# Reading the binding surface of a Crinkler-type effector domain

## The surface under the antibody

The target is the Crinkler effector protein N-terminal domain-containing protein from *Rhizophagus irregularis*, a fungus that lives in symbiosis with plant roots; the sequence used may be only one domain of it. The antibody Fv covers a mixed surface: the exposed side chains of neighboring strands, mostly greasy and aromatic, and around them loops rich in threonine, asparagine and aspartate. Structures and changes in binding alike are predicted here, not measured.

Target sequence: MLGCFVVGKDKVFIIETDRIKTISQLRNSIKVYKKNVFKTFDANQITLWKVDIPVMKKLKINTDTNIAQNFGAVKLKEDFDTIEEYFGTNPTAKHIHVIVYLLLPDTTVSKSK

Starting design, heavy chain and light chain: VH: EVQLLESGGGLVQPGGSLRLTCATSGFTSYPSVLSWVRQAPGKGLEWVSSYSESNEKTYYADSVKGRFTISRDNSKSTLSLHMNSLRAEDSALYFCAKGSNLVILGGAFRSWGQGTLVTVSS VL: DIQMTQSPSTLSASVGDRVTITCRASQSVSSYLAWYQQKPGKAPKLLIYTASNLQSGVPSRFSGSGSGTEFTLTISSLQPDDFATYYCQHGYSTPYTFGQGTKVEIK

Predicted complex (target, then binder):
Amino acid sequence: MLGCFVVGKDKVFIIETDRIKTISQLRNSIKVYKKNVFKTFDANQITLWKVDIPVMKKLKINTDTNIAQNFGAVKLKEDFDTIEEYFGTNPTAKHIHVIVYLLLPDTTVSKSK
Amino acid sequence: EVQLLESGGGLVQPGGSLRLTCATSGFTSYPSVLSWVRQAPGKGLEWVSSYSESNEKTYYADSVKGRFTISRDNSKSTLSLHMNSLRAEDSALYFCAKGSNLVILGGAFRSWGQGTLVTVSS
Amino acid sequence: DIQMTQSPSTLSASVGDRVTITCRASQSVSSYLAWYQQKPGKAPKLLIYTASNLQSGVPSRFSGSGSGTEFTLTISSLQPDDFATYYCQHGYSTPYTFGQGTKVEIK
């Protein structure tokens, strides 16, 4: 199980990892779980960072926070990397393991004009 | 802490050229949208140009297209605005501003420099 | 291009007054609307992002509301530090545009 937190939101949520293996699959699982937030976004707009932070510290994570400097966060760059490679088999209970940033599209913005 | 420091403003004749530079530091873990926003004396704010770090694309206001070029040099942590064919209406205080592609921020410019003054006059 | 129109252009008020500034977009900007405060000789300061979210360090007397084409900035009880010019700005798409500004002056 991985604790996930979307920057700008207020709730930690859990992704079950027993049926997924890769970072690409993790990203898709997050999108599906949070479909009300992500319904108009592609999976490639979801940027993931590895952390290991007690859930009690979630209020210290906002859009002003440098998570790499403050919490040693590592960006999950490679889609084919495994979840086990980053988080092992027994992630710490009641921790945030994944920080999620939601970005606008790289190449196209749907313009109403 | 985000810090933005503009330089390169000055007095220039119509038709002249000028290069503005913004030194950047203290950025966060997500991609920035770096922008130039100008303000003519006694006037409001006008967006001029943006550079998006997420896709490396550049964007320009119609009033400056073909005359101004924005560029980012990551190795020197600088944002530049090359201004050619300057006109009297380009006279303004030019701010460097930082936003991001984060949806939650809605395209807001959260950090601003103090500006560099460009005066286009004969 | 999306035009941003603020009203009023100038507003005279006293300390303690409730101040309301409106911003209208020529077409929907969803909730991608920011409010800034600017004092003479200073850079703009972000107050509100995404229509209603208070920027860190901004006093709670500031609030924003609206979506689509109609947006409001409210100062619940005007303080001496709040006499300034206020701008709205959409972040929906390029070109990003600002409202013309609202100057809040002492009555």

Residues are numbered sequentially along each chain. On the target, Trp49, Tyr101, Leu102 and Leu103 lie in strands, while Thr63, Asp64 and Asn66 belong to one bordering loop and Leu104 and Asp106 to another. In the starting model, heavy-chain CDR-H3 runs beside the target's 102–104 stretch, pairing backbone to backbone. CDR-H1 leans over the Thr63 loop, CDR-H2 reaches Asp106, and the light chain sits at the edge.

## CDR-H1 over the Thr63 loop

Step 1 makes the heavy-chain mutation Y30F. In the starting design, Tyr30 sits in CDR-H1, hydrogen-bonds through its side chain to the backbone of target Thr63, and packs against Thr63 and target Tyr101. Predicted binding is stronger with phenylalanine, so Y30F joins the template. The pose shifts, and Phe30 now rests against target Val7, Thr63, Ile67 and Tyr101. Heavy-chain Arg110 gives up part of its hold on Thr63, and Phe27 loses its backbone hydrogen bond to Asn66. The likely reason for the net gain is that a ring without a hydroxyl is better suited to these largely nonpolar neighbors.

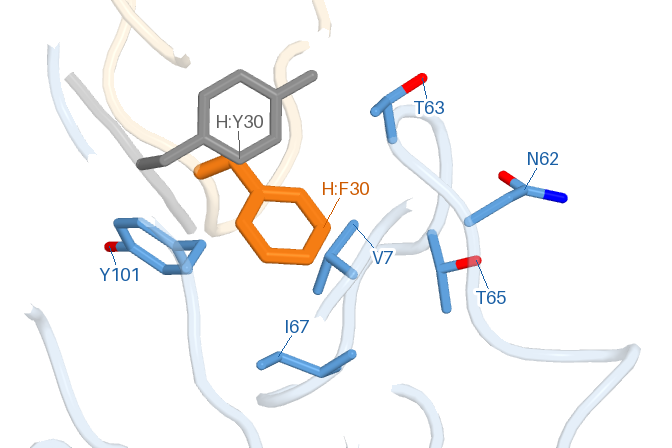
Heavy-chain Y30F, with the old side chain in gray, the new one in orange and target residues including Val7, Thr63, Ile67 and Tyr101 in blue. Throughout, dashed lines are the polar contacts of just the one model drawn; the text follows the consensus of the predictions, so the two can differ.

## CDR-H3 on the strand, CDR-H2 at Asp106

Step 2 turns to CDR-H3 with the heavy-chain mutation L102Y. The leucine lies against target Tyr101 and Leu103, a greasy contact on the strand. The modelled interface deteriorates severely, and the template keeps Leu102. No reliable placement emerges for the tyrosine, so its contacts cannot be read. A larger side chain carrying a polar hydroxyl may simply be a poor substitute for leucine here.

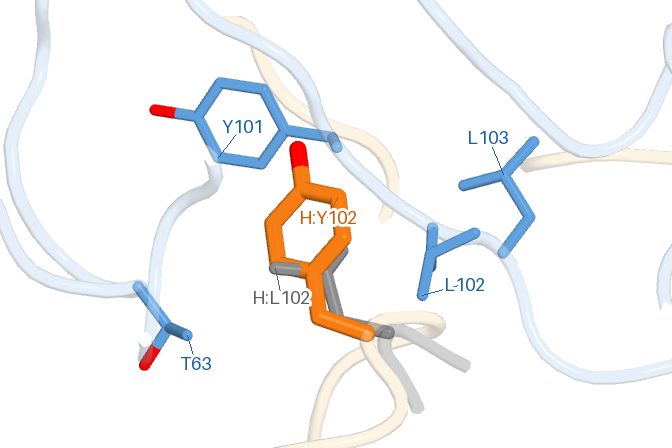
Heavy-chain L102Y beside target Thr63, Tyr101, Leu102 and Leu103.

Step 3 moves to CDR-H2 and the heavy-chain mutation N55L. In the template, Asn55 hydrogen-bonds to target Asp106, a charged loop residue. The mutation is predicted to be strongly deleterious, and asparagine stays. The model gives no dependable position for Leu55. One plausible cause is that leucine cannot form a hydrogen bond through its side chain, which leaves Asp106 without that partner.

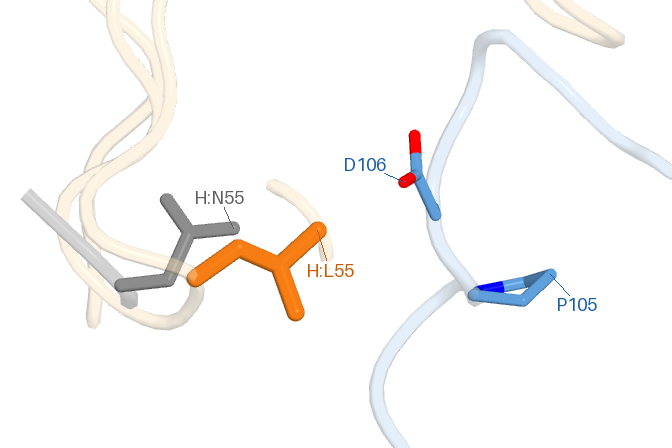
Heavy-chain N55L near target Pro105 and Asp106.

Step 4 is the heavy-chain mutation I104V, which trims one carbon from a CDR-H3 side chain that packs against target Gly8. Predicted binding is far weaker, and the template is unchanged. Val104 still meets Gly8, so the direct contact does not account for the drop. The losses show up in CDR-H1, where Ser29 no longer hydrogen-bonds to the backbone of target Ile67 and Ala68, and Phe30 loses Val7. Perhaps the smaller side chain supports the surrounding arrangement less well.

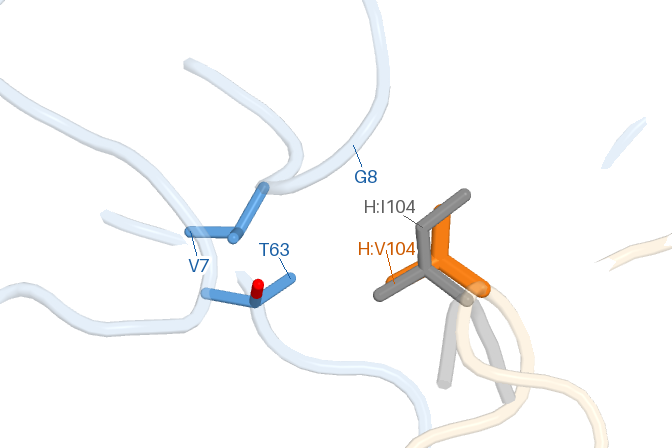
Heavy-chain I104V with target Val7, Gly8 and Thr63.

Step 5 brings the heavy-chain mutation V103I. Val103 is the most connected residue of CDR-H3: it packs against target Phe41, Leu102, Leu103 and Leu104, and its backbone pairs with that of Leu102. With isoleucine, predicted binding is greatly reduced, so valine remains in the template. The modelled pose is too uncertain to show what Ile103 touches. Since isoleucine is just as greasy as valine, its extra bulk is the likelier problem.

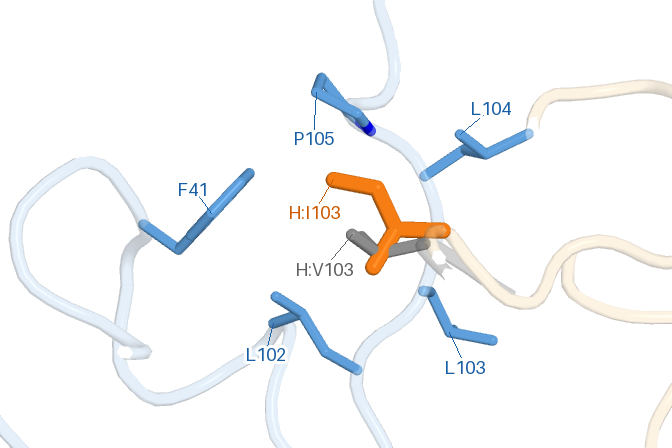
Heavy-chain V103I among target Phe41, Leu102, Leu103, Leu104 and Pro105.

Step 6 applies the heavy-chain mutation L105V. Leu105, also in CDR-H3, packs against target Thr63. The modelled interface deteriorates sharply, and the template retains leucine. Again no trustworthy pose is available for the new residue. Valine is nonpolar too but smaller, so it may fill the space beside Thr63 less completely.

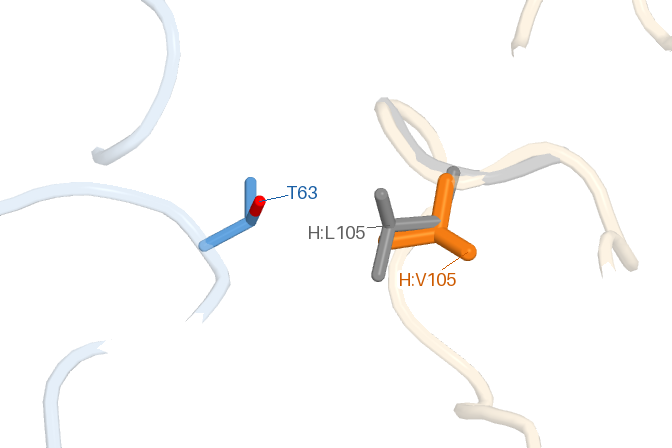
Heavy-chain L105V beside target Thr63.

Step 7 changes the same residue differently, with the heavy-chain mutation L105N. Size is nearly preserved this time, while the greasy side chain that packs against Thr63 becomes a polar amide. The result is predicted to be heavily deleterious, and Leu105 stays once more. The asparagine has no dependable modelled position either, but its polarity is a reasonable suspect.

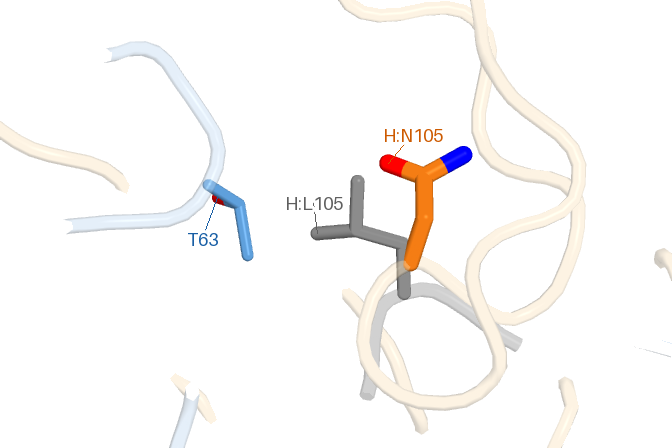
Heavy-chain L105N beside target Thr63.

## The neighboring edges: CDR-H1 and CDR-L3

Step 8 returns to CDR-H1 with the heavy-chain mutation S29R. Ser29 is small and well used: it packs against target Asn66, hydrogen-bonds to it, and also hydrogen-bonds to the backbone of Ile67 and Ala68. Arginine leaves predicted binding much weaker, and the template keeps serine. The model does not settle on a position for Arg29. A long, charged side chain probably does not fit where a small one is so closely engaged.

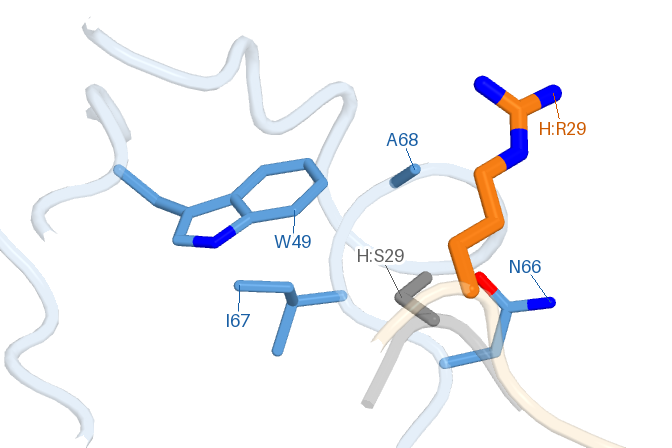
Heavy-chain S29R near target Trp49, Asn66, Ile67 and Ala68.

Step 9 is the light-chain mutation Y92S in CDR-L3. Tyr92 lies at the margin of the interface and only grazes target Pro105. Predicted binding is improved, and Y92S is carried forward. Yet Ser92 makes no firm contact either, just brushing target Leu104 and Pro105. These contacts do not explain the gain.

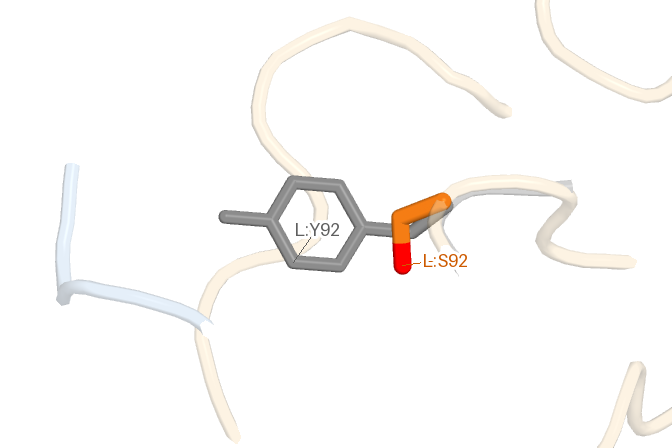
Light-chain Y92S, where no target residue is close enough to be drawn.

## CDR-H2 and the center of CDR-H3

Step 10 tries the heavy-chain mutation K57R in CDR-H2. In the current template, Lys57 has no lasting contact with the target. Predicted binding is unchanged, so the template is left as it is. Arg57 comes only marginally close to target Lys111, while light-chain Ser93 gains packing against target Thr107. Two positive charges offer each other no attraction, which fits the absence of a benefit.

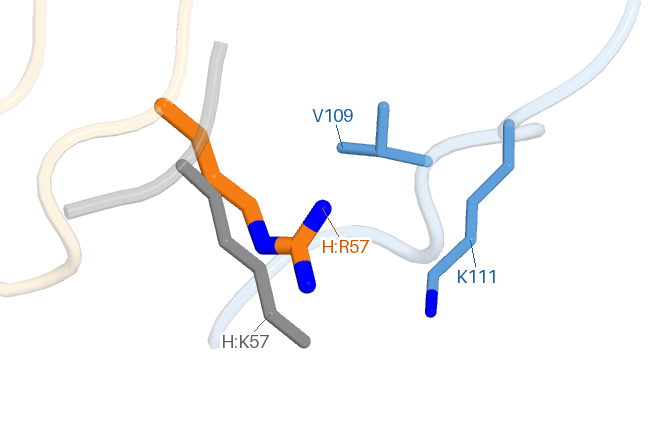
Heavy-chain K57R near target Val109 and Lys111.

Step 11 goes back to the center of CDR-H3 with the heavy-chain mutation V103L. As before, Val103 packs against target Phe41, Leu102, Leu103 and Leu104 and pairs its backbone with Leu102. The mutation is predicted to be severely deleterious; valine stays. Leu103 of the heavy chain keeps the backbone pairing and most of the packing but loses target Leu103. In CDR-H1, Ser29 drops hydrogen bonds to Asn66 and to the backbone of Ala68, and Phe30 leaves Ile67. Leucine, like isoleucine, is one carbon larger than valine, so limited space is a consistent explanation.

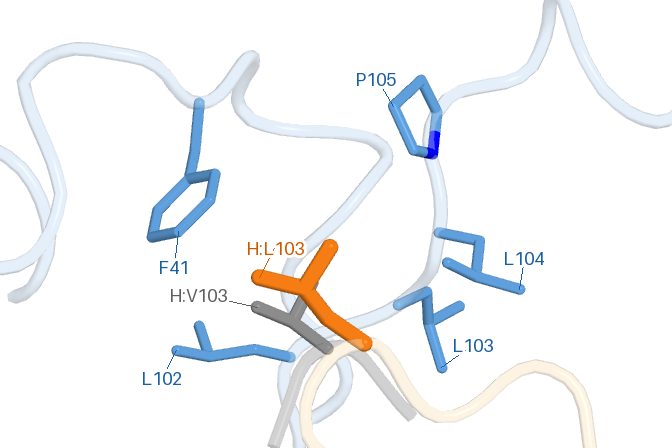
Heavy-chain V103L among target Phe41, Leu102, Leu103, Leu104 and Pro105.

## CDR-H1 between Thr63 and Tyr101

Step 12 restores the original residue at position 30 through the heavy-chain mutation F30Y, now with light-chain Ser92 in place. Phe30 packs against target Val7, Thr63, Ile67 and Tyr101. Predicted binding is weaker, and phenylalanine is kept. Tyr30 regains its hydrogen bond to the backbone of Thr63 and still touches Thr63 and Tyr101, but Val7 and Ile67 are lost as the pose shifts. Ser29 trades its hydrogen bond to Asn66 for one to Tyr101, and Thr28 loses packing against Thr65 and Asn66. It seems that the regained hydrogen bond does not repay the lost nonpolar contact.

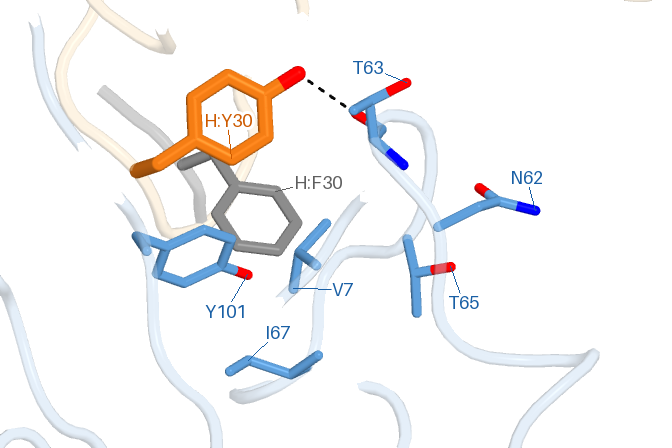
Heavy-chain F30Y with target residues including Val7, Thr63, Ile67 and Tyr101.

Step 13 makes the heavy-chain mutation P31N next door. Pro31 packs against target Tyr101 and makes no hydrogen bond to the target. The modelled interface improves, and P31N enters the template. Asn31 keeps the contact with Tyr101 and adds a side-chain hydrogen bond to the backbone of Thr63. The pose shifts as well: Phe30 reaches target Thr47 and Trp49, Ser29 exchanges Trp49 for Asp64, and Thr28 loses Asp64 and Thr65. A polar amide beside an exposed backbone is a likely source of the gain, though the wider shift may contribute.

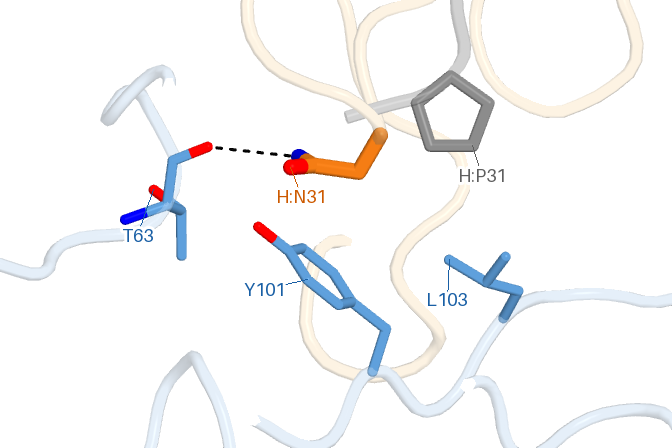
Heavy-chain P31N with target Thr63, Tyr101 and Leu103.

## CDR-H3 and CDR-H2 in the updated template

Step 14 repeats the heavy-chain mutation L105N now that Asn31 is present. Leu105 still packs against target Thr63. Predicted binding again falls by a wide margin, and the template keeps leucine. Asn105 finds no stable partner on the target. Elsewhere in the heavy chain, Phe30 loses Lys75, Asn31 loses Tyr101 and Ile104 loses Gly8. As in the earlier template, a polar side chain appears unsuited to this position.

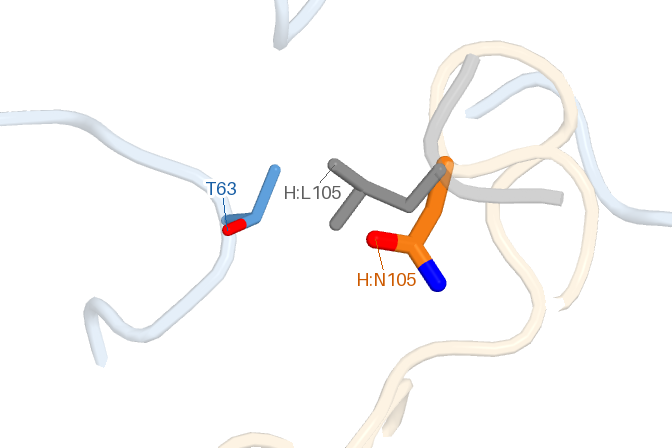
Heavy-chain L105N beside target Thr63 in the updated template.

Step 15 repeats the heavy-chain mutation K57R, but the setting differs: Lys57 now forms a salt bridge with target Asp106. The swap is predicted to be neutral, and lysine remains. Arg57 forms the same salt bridge, as expected when one positive charge replaces another.

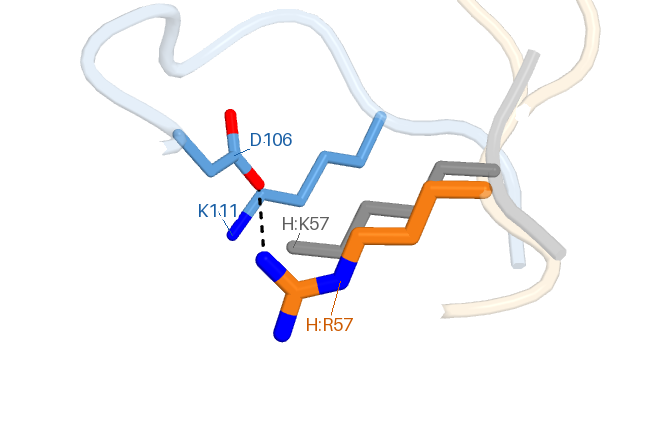
Heavy-chain K57R with target Asp106 and Lys111.

The best design is therefore the template from step 13, which carries heavy-chain Y30F and P31N and light-chain Y92S. Its predicted binding is far stronger than that of the starting design.

Final design, heavy chain and light chain: VH: EVQLLESGGGLVQPGGSLRLTCATSGFTSFNSVLSWVRQAPGKGLEWVSSYSESNEKTYYADSVKGRFTISRDNSKSTLSLHMNSLRAEDSALYFCAKGSNLVILGGAFRSWGQGTLVTVSS VL: DIQMTQSPSTLSASVGDRVTITCRASQSVSSYLAWYQQKPGKAPKLLIYTASNLQSGVPSRFSGSGSGTEFTLTISSLQPDDFATYYCQHGSSTPYTFGQGTKVEIK

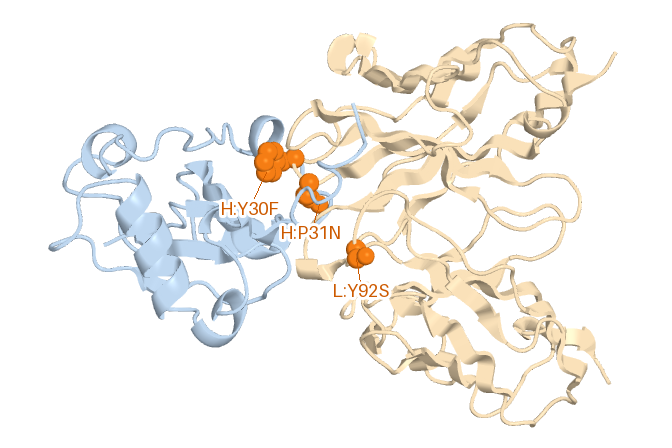
The whole final complex, with the target in pale blue, the binder in pale orange and the side chains that differ from the start as orange spheres.

## What this target wants from a binder

Whether any of these designs truly binds is unknown, so this is what the predictions favor.

The strand surface asks for nonpolar side chains of well-judged size. In CDR-H3, heavy-chain Val103 sits at the center, and both larger replacements, isoleucine and leucine, cost a great deal. Leu105 tolerates neither a smaller nonpolar residue nor a polar one. Ile104 and Leu102 also look worth keeping, although each rests on a single substitution.

In CDR-H1, position 30 favors phenylalanine over tyrosine in both directions of the exchange, and the final model places it against target Thr47, Trp49, Lys75, Tyr101 and Leu103. Position 31 favors asparagine over proline, with a hydrogen bond to the Thr63 backbone as the probable benefit. Position 29 is best left small; arginine is the only alternative tested.

Target Asp106 and Asp64 call for polar or positively charged partners. Heavy-chain Lys57 and Tyr59 engage Asp106 in the final model, while Lys98 and Arg110 form salt bridges with Asp64. At position 57, lysine and arginine are interchangeable, and replacing Asn55 with leucine is best avoided. On the light chain, serine is preferred to tyrosine at position 92, for reasons the contacts leave open.